# Substitutions in a nanobody against a SoxY domain

The nanobody covers a patch of β-strands, and the loops beside them, on an Ig-like SoxY domain-containing protein from Hyphomicrobiales. The surface mixes a tyrosine, a proline and aliphatic side chains with acidic and basic residues.

Target sequence: MLRRMMLRGPMLAAVALAGAAQAAEGMVFGCMPLRAKGEQQIEAYIDGFVPGDYPPSKIESIRVLARFGADVYEFFPEHVKQIELSGGALRIHLLQPLSAGAVAEMRIEGNLAAKKGGEAPMQVWLRNERREARGDVRCTIE

Starting nanobody (VHH, 113 residues): QVQLQESGGGLVQPGGSLRLSCAASGTLASIRHLGWYRQAPGKERELVASISLGGSTNYAESVEGRFTISRDNVKNTLYLQMNSLKPEDTAMYYCRDVFGDSWGQGTQVTVSS

Predicted structure:
Amino acid sequence: MLRRMMLRGPMLAAVALAGAAQAAEGMVFGCMPLRAKGEQQIEAYIDGFVPGDYPPSKIESIRVLARFGADVYEFFPEHVKQIELSGGALRIHLLQPLSAGAVAEMRIEGNLAAKKGGEAPMQVWLRNERREARGDVRCTIE
Amino acid sequence: QVQLQESGGGLVQPGGSLRLSCAASGTLASIRHLGWYRQAPGKERELVASISLGGSTNYAESVEGRFTISRDNVKNTLYLQMNSLKPEDTAMYYCRDVFGDSWGQGTQVTVSS
């Protein structure tokens, strides 16, 4: 019964998942780098799922792929420590253990667009033991 | 799962153009961020262009102004138009879901002097 669309994930909403495309009752949160002139930056891609209608009350299943120089950082839903979403203000905190006890930490902050499909700039910040860097992304929910 | 297959590579003179295609076996629109990557001999693979489901694009500095990424979700095809090609663009080119974890066979682009 359940295997019909899915994968093994719990997303099933979730189980429910009726076929992806049927994205039955939800929207896609997505971000990509917003290139800023003259600034040294993280390039980040972010995906997530928004159940229900706009404006969203929560965002789930966050994944991040970020590059800073030659380094690539991937964050998966289990790395999300907190998501705060109130009045359109969004803050996401991710923390990923690395080798040898080190950690990579990422924060994403900004305000969602007033309307579905609108682009909203957000700031991203990444830190590990050796460096700290910032970047900007543009995000939509569609 | 959507499979992606690259094509359109070849041998071209400096200053020439090529258009690469990336055909999807399923619904391309299910992939939110698509990218073209390349790997030159002895170098690491790099992202050269990406496009979101909503049409926003990002380019590596080395190709900005010369390459154009586009997606046609009706034809289930991703494209890379490469103009003003230079010898340093010589590489194997791959398309992939930015969040994917596997690579196709790629398509070779060779810009001969």

Numbering is sequential along each chain and follows no antibody scheme. At the start, the binder's H33, L47, S50, V98 and F99 surround target Y45, and F99 also reaches target D47, R63, V64 and L65. CDR1 meets target V28 and D47, while CDR2 meets target P33, R35, E119 and R138.

All structures are predicted, and every change in binding comes from how a model scores the variant's interface, not from measurement. Each step makes one substitution in the baseline, the best design so far, and is compared with it.

## Step 1: D101->T

D101->T, in CDR3, is predicted to be beneficial. Neither the aspartate nor the threonine keeps a steady contact with the target, so the contacts do not explain the gain. Removing a negative charge or altering the loop's preferred shape could act indirectly. T101 enters the baseline.

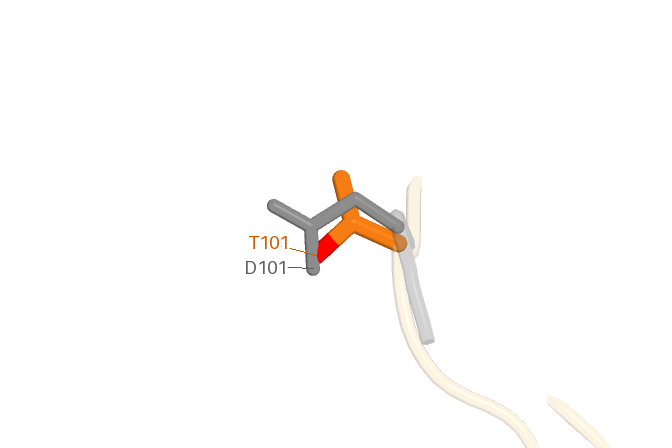
D101->T, with no target residue near enough to draw; close-ups show the old side chain in gray, the new one in orange and target residues in blue. In every panel, a dashed line is a polar contact in that particular model; the description keeps to bonds found in a majority of the models.

## Step 2: N58->G

With N58->G in CDR2, predicted affinity is much lower. The asparagine rests against target P33, whereas the glycine variant cannot be placed on the target with confidence. Glycine has no side chain to cover the proline and makes the backbone more flexible, and either effect may contribute. The baseline keeps N58.

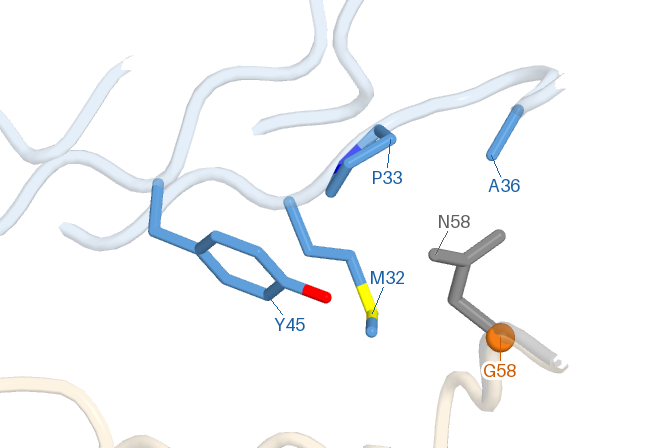
N58->G, laid onto the earlier design's pose, with target M32, P33, A36 and Y45.

## Step 3: V98->M

The CDR3 substitution V98->M is predicted to destabilize the complex severely. Valine lies against target Y45, and with methionine the model finds no reliable binding arrangement. Both residues are hydrophobic, which suggests a problem of shape: a long, flexible side chain may not fit where a compact, branched one does. V98 stays.

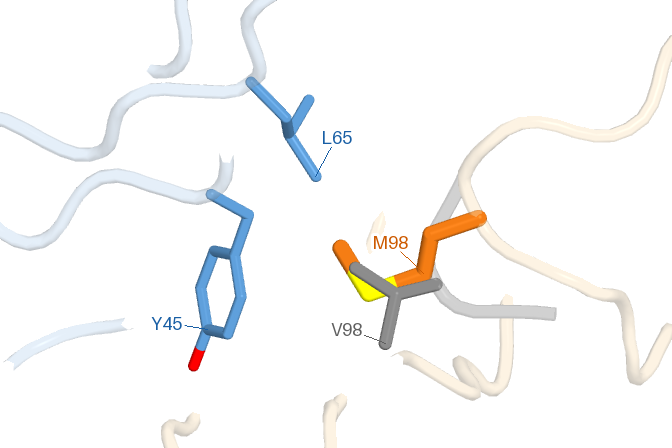
V98->M beside target Y45 and L65.

## Step 4: N58->F

N58->F raises predicted affinity. Phenylalanine keeps the asparagine's contact with target P33 and extends to target E43. Aromatic rings stack well on proline, and the larger nonpolar surface probably covers this spot more fully than a small amide can. The baseline now carries F58 and T101.

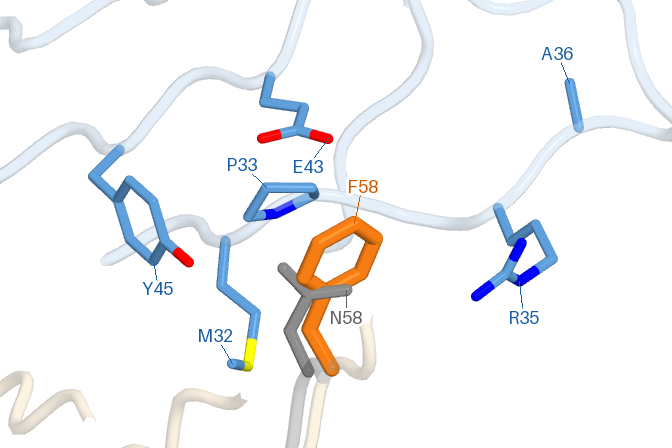
N58->F among target M32, P33, R35, A36, E43 and Y45.

## Step 5: S30->R

In CDR1, S30->R is predicted to be neutral. Neither side chain engages the target consistently, so the added length and positive charge seem to find no partner. The substitution is not carried forward.

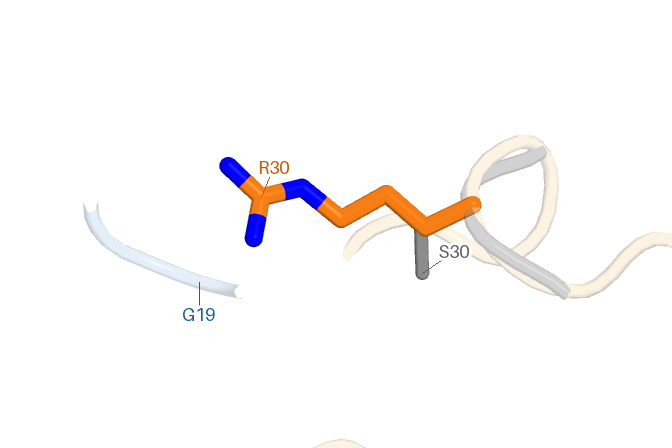
S30->R near target G19, with the old binder laid onto the new pose.

## Step 6: H33->R

H33->R, also in CDR1, is far inferior by the score. Histidine sits against target Y45 and hydrogen-bonds to target D47, while the arginine variant's position on the target is uncertain. Arginine could in principle pair with the aspartate, but this site may need a compact, flat ring and have no room for a long charged chain. H33 remains.

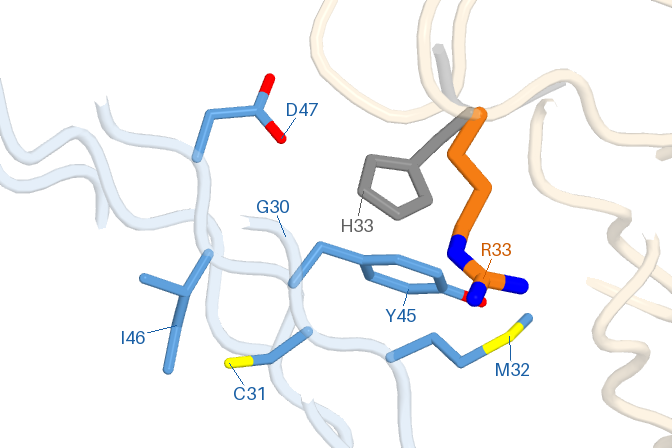
H33->R, laid onto the earlier design's pose, with target G30, C31, M32, Y45, I46 and D47.

## Step 7: S56->T

The CDR2 substitution S56->T is predicted to be strongly deleterious. Serine hydrogen-bonds to target E119 and, in this baseline, leans on target R138. Threonine keeps the hydrogen bond but contacts target M32 in place of R138.

That exchange does not readily explain so large a loss. One possibility is that threonine's extra methyl group, branching next to the backbone, crowds the site or strains the loop. The baseline retains S56.

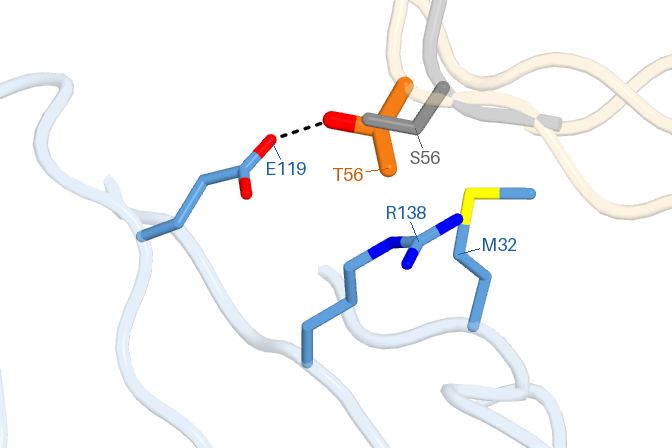
S56->T with target M32, E119 and R138.

## Step 8: H33->F

H33->F is predicted to stabilize the complex. Phenylalanine gives up histidine's hydrogen bond to target D47, stays against target Y45, and adds contacts with target G30, C31 and M32. Glycine leaves a strand's backbone exposed, offering a surface on which a flat ring can lie. The broader packing plausibly outweighs the lost bond here, and F33 joins F58 and T101 in the baseline.

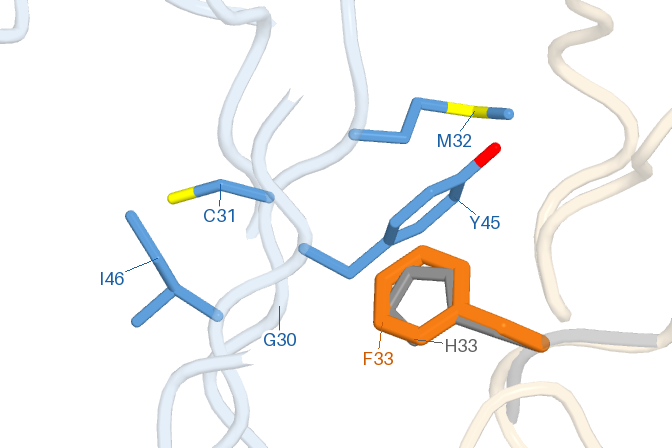
H33->F with target G30, C31, M32, Y45 and I46, the old binder laid onto the new pose.

## Step 9: F99->Y

Predicted affinity is lower with F99->Y in CDR3. Phenylalanine nestles among target Y45, I46, D47, R63, V64 and L65. Tyrosine hydrogen-bonds to the backbone of Y45 and still touches Y45, R63 and L65, but loses the rest. The binder also shifts: its framework residue E64 gains a salt bridge with target R35, and its F58 loses a contact with target A36.

Accommodating the hydroxyl seems to pull the ring out of a close fit, at a cost that the new polar contacts do not repay. F99 is kept.

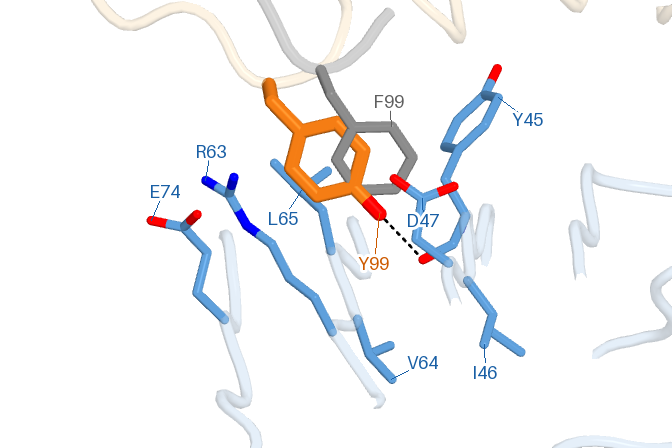
F99->Y among target Y45, I46, D47, R63, V64, L65 and E74.

## Step 10: R32->N

R32->N, in CDR1, is superior by the score. In the baseline, arginine lies against target V28 and forms a salt bridge with target D47. Asparagine replaces both with a hydrogen bond to D47. The binder moves as well, so that its E64 pairs with target R35 and its F58 leaves target A36.

A short amide may satisfy the aspartate while letting the binder settle more comfortably. The distant changes also occur with F99->Y, so they alone do not account for the gain. The baseline becomes N32, F33, F58 and T101.

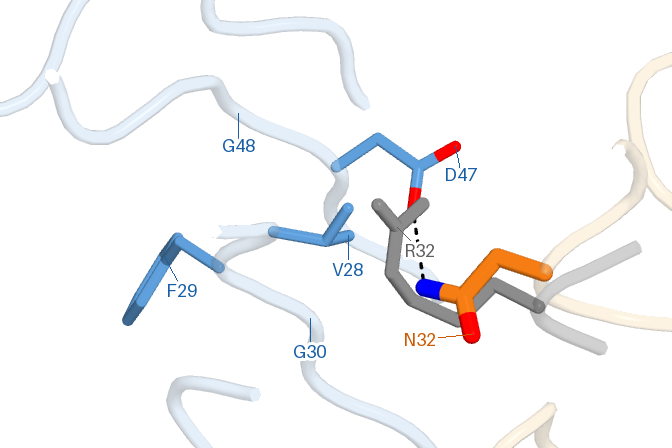
R32->N with target V28, F29, G30, D47 and G48.

## Step 11: F58->Y

F58->Y leaves predicted affinity about the same. Phenylalanine now contacts target P33, L34 and E43. Tyrosine keeps P33 and E43, loses L34 and hydrogen-bonds to E43. That bond may be worth little because both groups can also bond to water, and the ring still covers the proline. F58 stays.

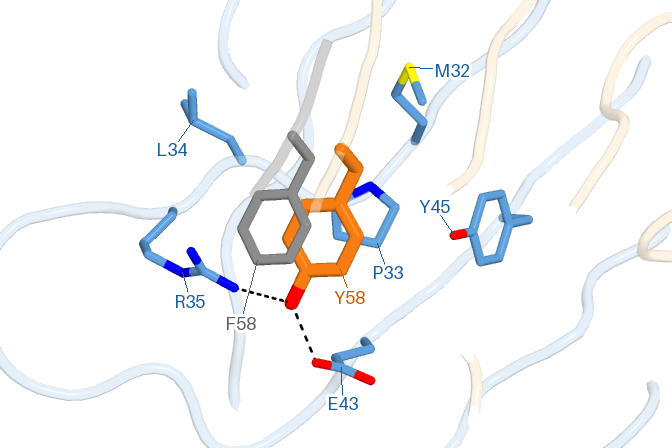
F58->Y with target M32, P33, L34, R35, E43 and Y45.

## Step 12: G54->L

G54->L, in CDR2, is predicted to be deleterious. Glycine only grazes target E142, while leucine presses against both T140 and E142. These polar residues are poor partners for a hydrophobic side chain, and the loop may also rely on a backbone shape that glycine adopts easily. The baseline keeps G54.

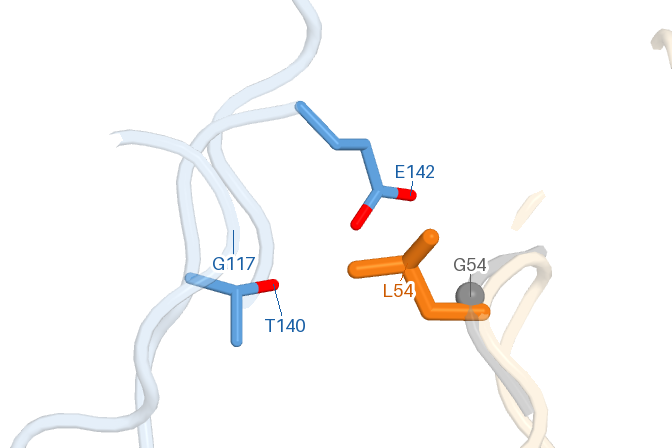
G54->L near target G117, T140 and E142.

## Step 13: S56->N

By the score, S56->N is level with the baseline. Serine's hydrogen bond to target E119 gives way to asparagine packing against target E119 and R138. The bond therefore appears replaceable. Asparagine is larger than threonine but unbranched at the β-carbon, which fits the idea that branching is the trouble in step 7, although the baseline has changed since then. S56 is retained.

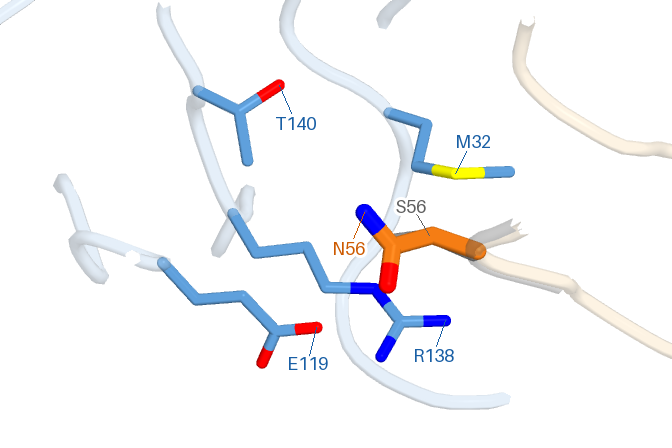
S56->N with target M32, E119, R138 and T140.

## Step 14: V98->I

V98->I is predicted to have little effect on the complex's stability. Isoleucine rests on target Y45 as valine does. Unlike methionine, it shares valine's β-branching, which may be what suits this position. The salt bridge from binder E64 to target R35 disappears without an evident penalty. V98 remains.

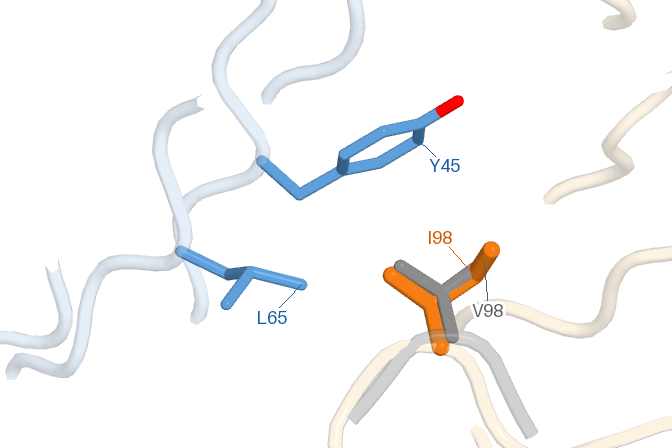
V98->I beside target Y45 and L65.

## Step 15: F58->L

The substitution F58->L is predicted to be neutral. Leucine keeps the contact with target P33 but trades L34 and E43 for target R35 and A36. The binder shifts, and its E64 again loses the salt bridge to R35.

Phenylalanine, tyrosine and leucine all cover P33 and fare alike, so nonpolar bulk seems to matter more than aromaticity. F58 stays in the baseline.

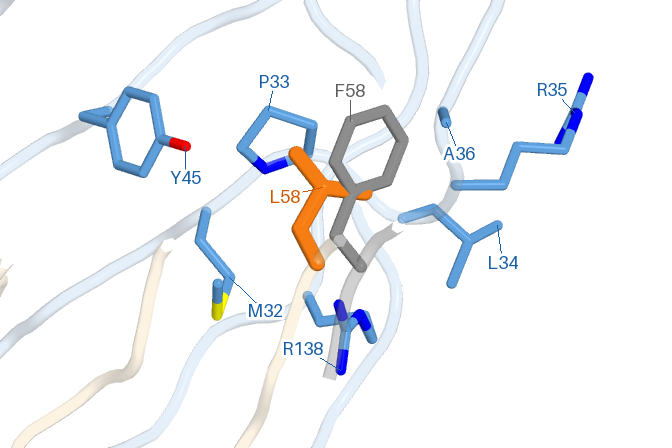
F58->L with target M32, P33, L34, R35, A36, Y45 and R138.

## Step 16: F33->H

F33->H, which restores the starting residue, barely changes predicted affinity. Phenylalanine here contacts target G30, C31, M32, Y45 and D47. Histidine lies against G30, M32 and Y45, and hydrogen-bonds to D47 and the backbone of C31.

Histidine now reaches the G30–M32 stretch that it misses before step 8, perhaps because the binder sits differently with N32. The advantage of phenylalanine thus seems to depend on its surroundings. F33 is kept.

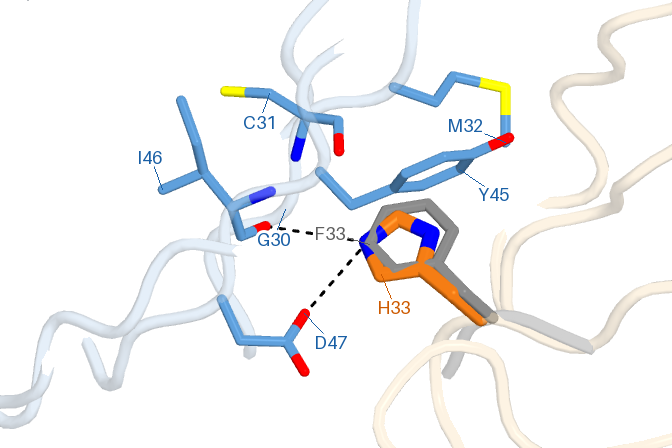
F33->H with target G30, C31, M32, Y45, I46 and D47.

## Step 17: S56->K

S56->K is neither superior nor inferior by the score. Lysine lies along target E119 and replaces serine's hydrogen bond with a salt bridge, and binder E61 gains a contact with target K37. Charge pairs on a surface often give little net benefit once they shed water. Like asparagine, lysine is tolerated and has no β-branch. The baseline holds on to S56.

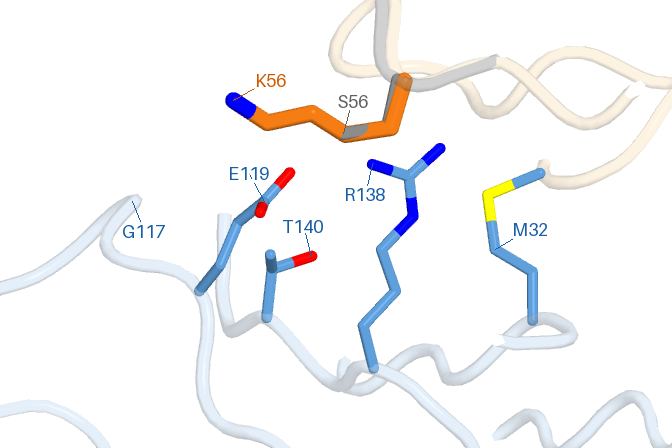
S56->K with target M32, G117, E119, R138 and T140.

## Step 18: T57->A

In CDR2, T57->A is predicted to be neutral. Both residues hydrogen-bond to target R138 through the binder's backbone, which probably explains why trimming the side chain matters so little. T57 stays.

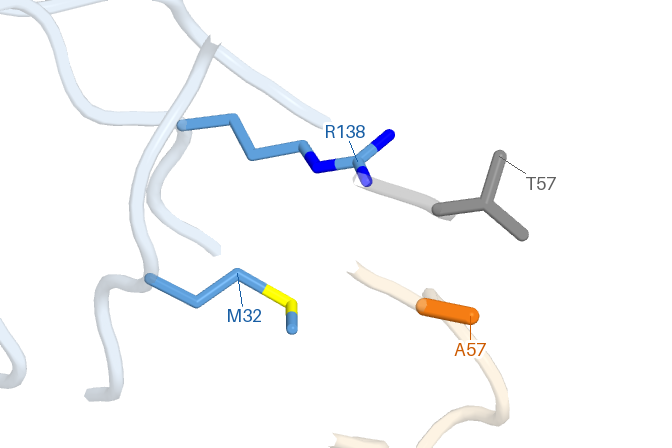
T57->A with target M32 and R138.

## The resulting design

The best design is the baseline from step 10, carrying R32->N, H33->F, N58->F and D101->T. Its predicted affinity is much higher than that of the starting nanobody, and its interface is modelled with confidence.

Final sequence: QVQLQESGGGLVQPGGSLRLSCAASGTLASINFLGWYRQAPGKERELVASISLGGSTFYAESVEGRFTISRDNVKNTLYLQMNSLKPEDTAMYYCRDVFGTSWGQGTQVTVSS

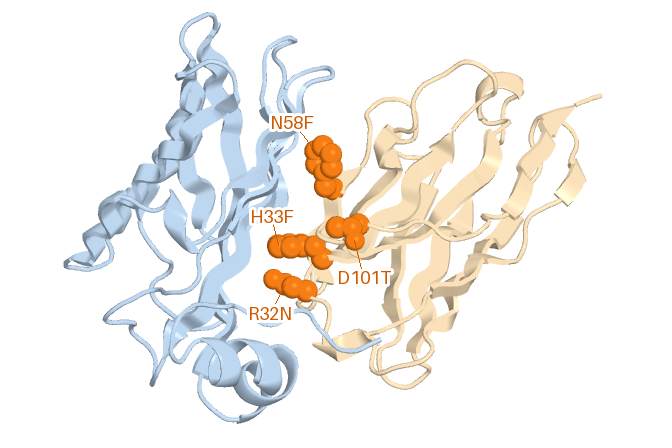
The whole final complex, with the target in pale blue, the binder in pale orange and side chains that differ from the start as orange spheres.

## What this target wants from a binder

The predictions favor close packing around target Y45, supplied by binder positions 33, 98 and 99, with a hydrogen bond from S50, which is never varied. Position 99 does better with phenylalanine than tyrosine in the patch formed by target Y45–D47 and R63–L65. Position 98 suits valine or isoleucine. Position 33 wants a flat ring over target G30–M32 and Y45: phenylalanine, or equally histidine in the final design.

Around this core, the predictions favor a bulky, largely nonpolar residue at 58 to cover target P33, and asparagine over arginine at 32 to meet target D47. Position 56, facing target E119, accepts serine, asparagine or lysine, while 57 contributes through its backbone. Threonine is preferred to aspartate at 101, for reasons the contacts do not reveal.

The substitutions predicted to cost most are arginine at 33, threonine at 56, glycine at 58 and methionine at 98, and leucine at 54 is also best avoided. Extra hydrogen bonds and salt bridges are no dependable route to higher predicted affinity, and even the link from binder E64 to target R35 appears dispensable.